Scientist: The target is a glucosaminidase domain-containing protein from Spirosoma, possibly just one domain of it: MARRWGDPVRLITETELLFPRTAVAIALLETGGFQARSMMKSHNWFGFRKNGRGFQKRIRKGYGEYASAQMMLADYQAWETDVCLRYGIKNEEQFRRWICRHYAADPDYPTKLAINLAEVNKTWQ

The starting nanobody is: QVQLQESGGGLVQPGGSLRLSCAASGRISSFSAISWFRQAPGKEREFVAVASLSGDFAFYADSVQGRFTVSRDDAKNTVYLQMNSLKPEDTAVYYCAIGRLIIRGSSPDYWGQGTQVTVSA

In silico complex, binder last:
């Protein structure tokens, strides 16, 4: 059961994402365990900047603000699909490798993602 | 409470192989991943490889992809870095590090002392 981190994880798992475990692991990193007050207030769990997909209510300091978590998760879903199609990603392992190469400039990001993925897997039901 | 000790470093010719070991003393069952970093003289530490302790994820720096492999022996509480086709630019002190869920921190919880790998013609 992915209840360790509360309702945000439940909402992610209830969304039809291709790779919900990876989404939870990324969201944990970006929000500091769903504790980053500004990101939770803006419903931007993935640190998305301005984009053209039409789900963002407004832009604040270069980052998207969403009317709800559901709108933000729809944006993530569209982004996830687009990345997988554009880069020929066919499984979660390929997606995780793409994330590690492209998602953030942090040289420690692969280590942080691996740690969080393992923790998510321990509690996934 | 966890101590990590690297071993298996040494001097090797270009094209050679080494297997580094990262032995853990203490309980590692509460940790999530083991990673390898290296630091050459006068340079910043760089990421080399990571593997989840669950075995479902591994990732390698582009400079070592296809040449290095992380593996694990649960019975010995040991993680390995198999390094093949070694090049002079792989010369560095290699560190293993172990961590659990990173919610607030930016670095793994525990680091080893390092083992020297030297690749020279």

How does it sit?

Colleague: Mostly against a target helix. Numbering each chain sequentially, CDR1 meets the target's Thr111, Ile115 and Glu119, CDR2 covers Ala114 and Leu117, and CDR3 reaches Lys112 and Asn116. Framework Arg45 and Asp62 form salt bridges with the target's Asp108 and Arg101. Every structure and outcome here is computed, with a model's judgment of the interface standing in for an assay.

Scientist: The first trial combines Ala58Gly, Phe59Val and Leu101Ala. In CDR2, Ala58 has no steady contact and Phe59 packs against the target's Cys100. CDR3's Leu101 lies against its Trp5, Asn116 and Glu119.

Colleague: Predicted affinity is far lower, with no reliable pose. Shrinking two hydrophobic contacts may cost too much, though the replacements can't be separated.

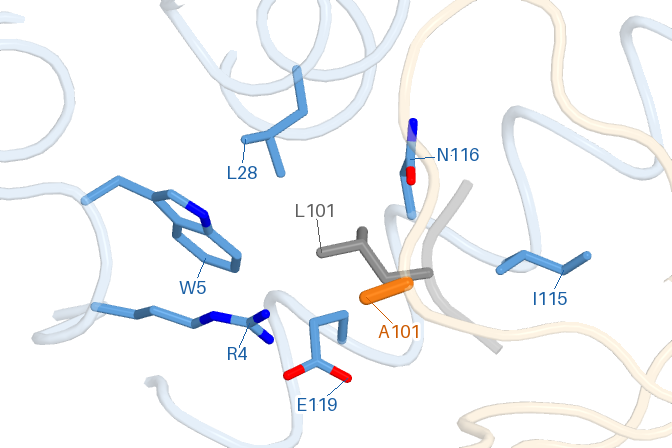
Leu101Ala near the target's Trp5, Asn116 and Glu119, with the old side chain gray, the new one orange and target residues blue. Here and below, any dashes link polar atoms that lie close in one sampled model; the text follows the consensus of the predictions, so the two can differ.

Scientist: What about Leu101Trp, Ile102Leu and Ser107Arg, all in CDR3? Ile102 packs against the target's Lys112 and Ile115, its backbone hydrogen-bonding to Asn116. Ser107 has no lasting contact.

Colleague: This ranks higher and becomes the incumbent. Trp101 covers the target's Ile115, Asn116 and Glu119 and hydrogen-bonds to Asn116. Leu102 loses steady contact, and Arg107 grazes the target's Lys112. Tryptophan's broad ring may help, but no replacement is isolated.

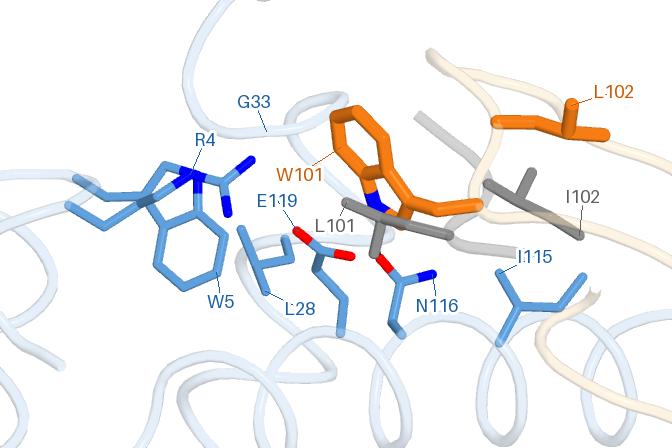
Leu101Trp and Ile102Leu with the target's Ile115, Asn116 and Glu119.

Scientist: And Ser52Met with Arg104Met? Ser52, in CDR2, brushes the target's Ala114, and Arg104, in CDR3, its Gly32.

Colleague: The pair is expected to hurt badly, and the model cannot place the binder confidently. Methionine may be too long at 52, or the lost charge may matter.

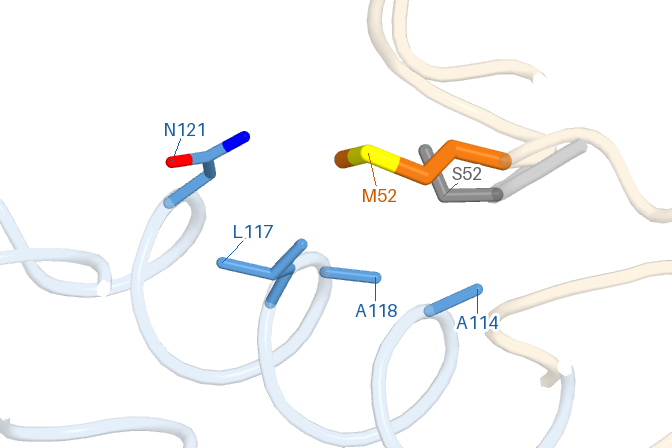
Ser52Met near the target's Ala114, Leu117 and Ala118.

Scientist: Take Val50Met, Ser54Phe and Ile103Arg. In CDR2, Val50 rests on the target's Pro110 and Ala114, and Ser54 on its Ala118 and Asn121. CDR3's Ile103 skims its Gly32.

Colleague: That variant is far less likely to bind, by the model, and has no dependable pose. All the side chains grow, so crowding is plausible.

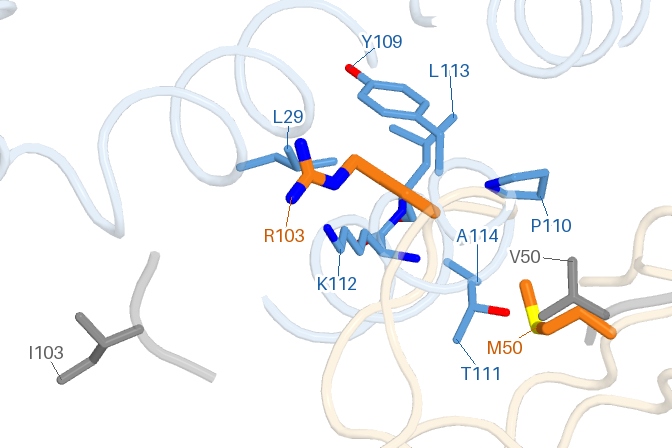
Ile103Arg and Val50Met overlaid on the earlier pose, with the target's Leu29, Pro110 and Ala114.

Scientist: How do Gly99Asn, Arg100Leu and Ser107's successor changed again, Arg107Trp, fare in CDR3? Gly99 and Arg100 lightly touch the target's Ile115, and Arg107 its Lys112.

Colleague: They are predicted to be very harmful, leaving the pose uncertain. Such faint contacts don't explain it; perhaps the loop changes shape.

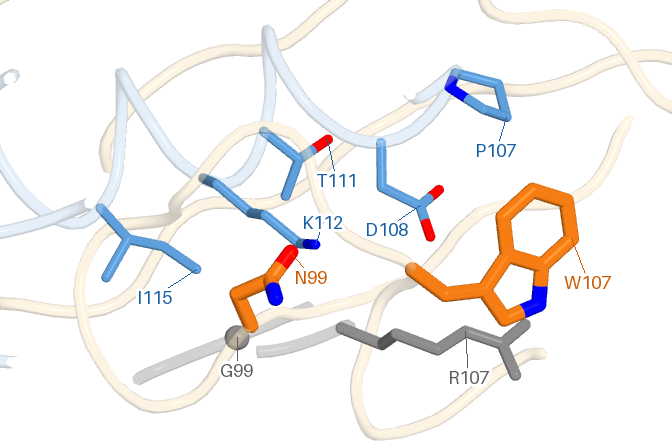
Arg107Trp and Gly99Asn overlaid on the earlier pose, near the target's Asp108, Lys112 and Ile115.

Scientist: What of Ser52Val, where serine only brushes the target's Ala114?

Colleague: Predicted affinity is higher, making this the incumbent. Val52 packs against the target's Ala114 and Ile115, and the pose shifts. Phe57 gains the target's Ala118 and Phe59 its Arg96 and Ala114, while Ala33 and Val50 lose contacts. A compact hydrophobic side chain seems to suit this nonpolar patch, where the longer methionine may not fit.

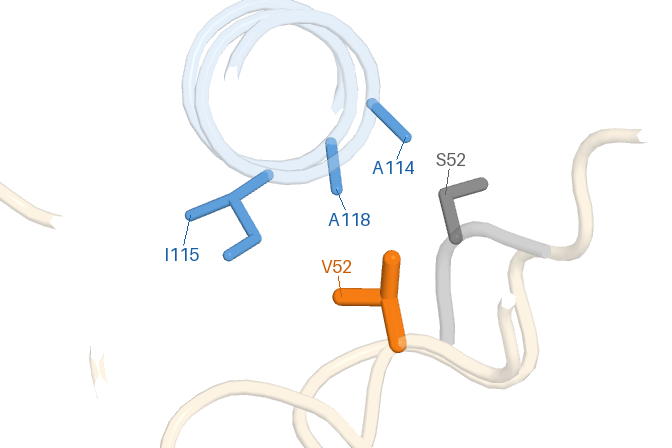
Ser52Val beside the target's Ala114, Ile115 and Ala118.

Scientist: Consider Gly105Leu. This CDR3 glycine just reaches the target's Lys112.

Colleague: It ranks far lower, without a trustworthy pose. The loop may need glycine's backbone freedom or small size.

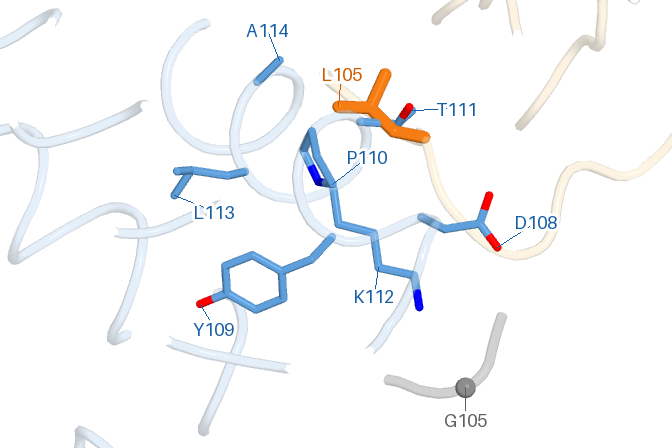
Gly105Leu overlaid on the earlier pose, near the target's Asp108, Thr111 and Lys112.

Scientist: And Gly105Arg with Phe59Leu? Gly105 is still by the target's Lys112, and Phe59 spans its Arg96, Cys100, Pro110 and Ala114.

Colleague: These are expected to hurt. Leu59 keeps only the target's Pro110 and Ala114. Arg105 grazes its Lys112, and the binder's Arg107 now sits near that like charge. Lost packing and repulsion could both contribute.

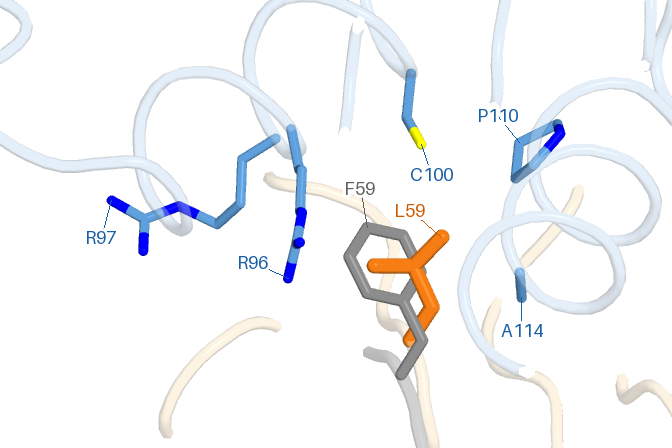
Phe59Leu with the target's Arg96, Cys100, Pro110 and Ala114.

Scientist: What does Pro108Arg do? The binder's Pro108, in CDR3, makes slight contact with the target's Asp108.

Colleague: The model finds it much less likely to bind and settles on no pose. Despite the opposite charge nearby, proline's rigidity may be worth more.

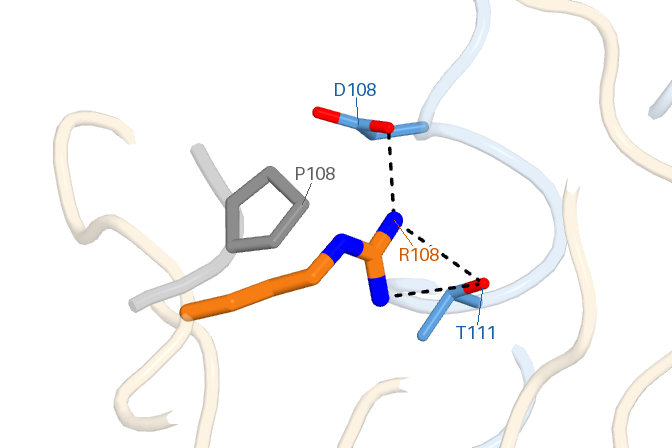
Pro108Arg near the target's Asp108 and Thr111.

Scientist: Take Pro108Thr with Ile103Phe. Pro108 is at the edge of the target's Asp108, and Ile103 now skims its Lys112.

Colleague: They are predicted to be harmless, ranking about level, so the incumbent stays. Phe103 packs against the target's Gly32, and Leu102's backbone hydrogen-bonds to its Asn116. Thr108 hardly touches the target's Asp108, which loses its bonds to the binder's Arg45 and Trp101. Gains and losses may cancel.

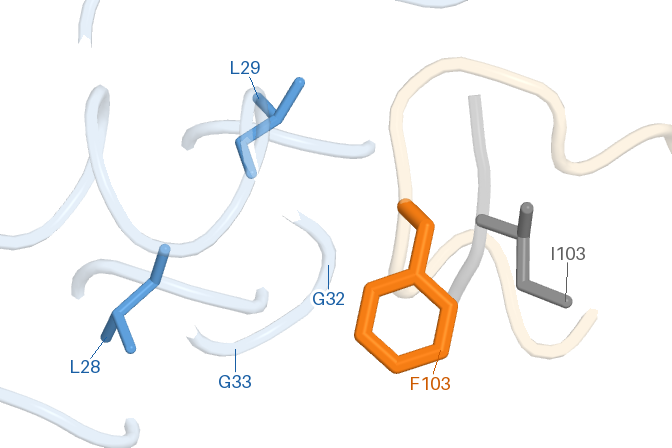
Ile103Phe with the target's Leu29, Gly32 and Gly33.

Scientist: What about Ser106Tyr in CDR3? The serine's backbone hydrogen-bonds to the target's Lys112.

Colleague: Predicted affinity is much lower, and no convincing pose emerges. A bulky ring may push that backbone away.

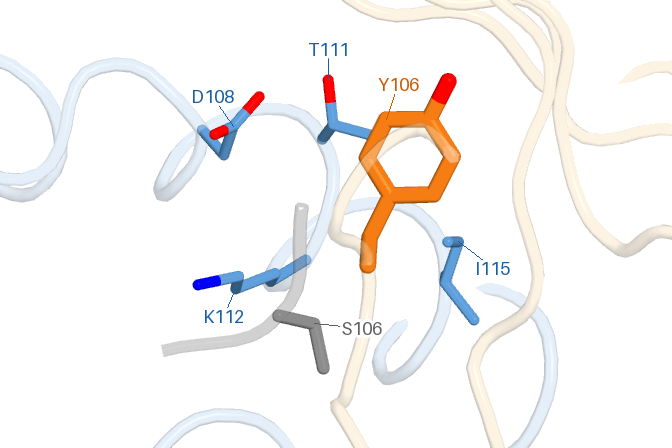
Ser106Tyr overlaid on the earlier pose, near the target's Asp108, Lys112 and Ile115.

Scientist: And Ser35Leu with Gly105Trp? CDR1's Ser35 hydrogen-bonds to the target's Thr111, while Gly105 brushes its Lys112.

Colleague: The combination ranks far lower, its placement unresolved. Leucine's side chain cannot make that hydrogen bond, and tryptophan may disrupt the loop; either could suffice.

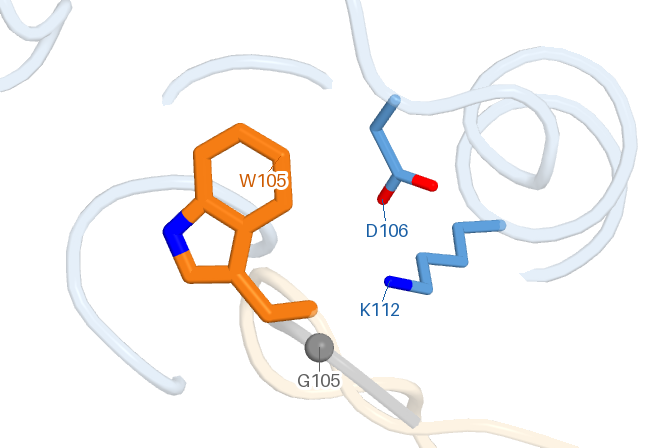
Gly105Trp near the target's Asp106 and Lys112.

Scientist: Consider Gly55Ser with Ile103Phe. Gly55, in CDR2, has no stable contact, and Ile103 skims the target's Lys112.

Colleague: This design is more likely to bind, by the model, and becomes the incumbent. Ser55 just reaches the target's Ala118, and Phe103 only grazes its Lys112. Those contacts don't explain the gain, and neither replacement can be credited alone.

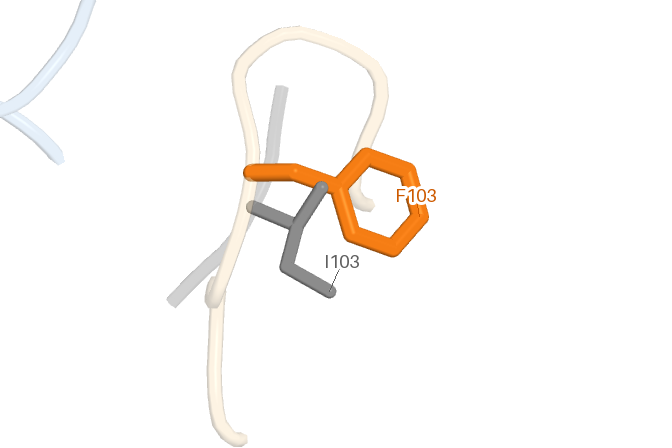
Ile103Phe, with no target residue close enough to draw.

Scientist: What does Ser54Asp do? Ser54 now hydrogen-bonds to the target's Lys122 through both backbone and side chain.

Colleague: It is predicted to be very harmful. Asp54 holds no steady contact, even with lysine. Val52 loses the target's Ile115, Phe57 its Ala118, and Asp62 the salt bridge to its Arg97, despite some new packing by Phe57, Leu102 and Phe103. The site seems to suit a small, neutral hydroxyl.

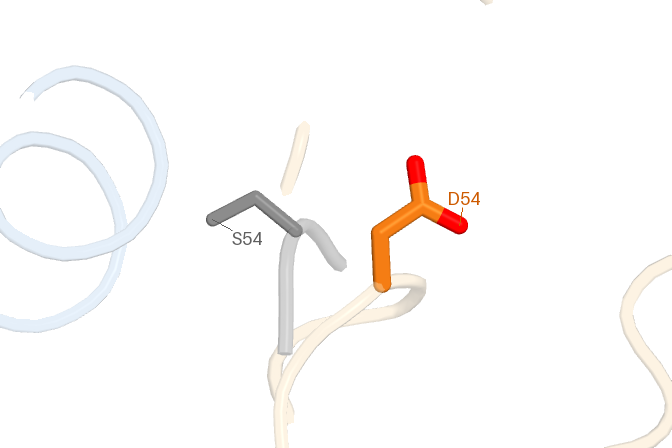
Ser54Asp with the old binder overlaid on the new pose and no target residue close enough to draw.

Scientist: And Pro108Thr alone, with proline still at the edge of the target's Asp108?

Colleague: It ranks lower. Thr108 makes the same slight contact, while Leu102, Phe103 and Arg104 gain contacts with the target's Asn116, Gly32 and Leu29, respectively. The contacts don't account for the drop. Proline may brace the loop, a loss perhaps offset earlier when Phe103 arrived alongside.

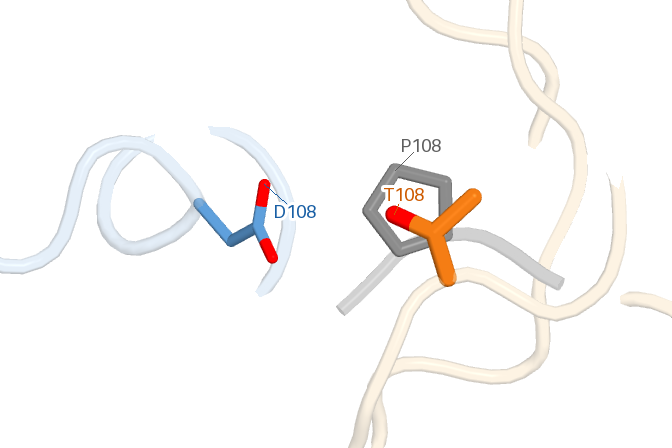
Pro108Thr beside the target's Asp108.

Scientist: Which design is best overall?

Colleague: The one carrying Ser52Val, Gly55Ser, Leu101Trp, Ile102Leu, Ile103Phe and Ser107Arg. It ranks far above the start, with a moderately confident predicted interface: QVQLQESGGGLVQPGGSLRLSCAASGRISSFSAISWFRQAPGKEREFVAVAVLSSDFAFYADSVQGRFTVSRDDAKNTVYLQMNSLKPEDTAVYYCAIGRWLFRGSRPDYWGQGTQVTVSA

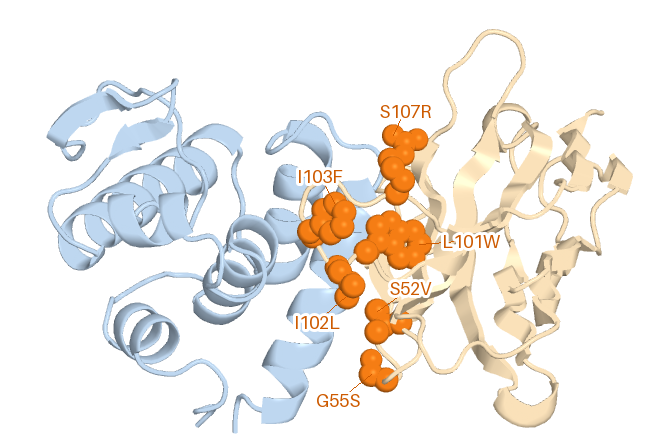
The final complex, target pale blue and binder pale orange, with side chains that differ from the start as orange spheres.

Scientist: So what does this target want?

Colleague: The predictions favor hydrophobic cover for its helix from Pro110 to Ala118: compact Val52 against Ala114 and Ile115, aromatic Phe57 and Phe59 over Ala114 and Leu117, and Trp101, which ends up across Asp108, Thr111, Lys112 and Ile115. Small serines at binder positions 35, 54 and 106 hydrogen-bond to the target's Thr111, Lys122 and Lys112. The binder's Asp62 pairs with the target's Arg97 and Arg101, its Arg104 with Glu30, and its Arg107 with Asp108.

They also favor keeping the binder's Gly105 and Pro108, and avoiding bulk at 106 or aspartate at 54. Shrinking Phe59 looks unwise too, though that evidence comes only from combined replacements.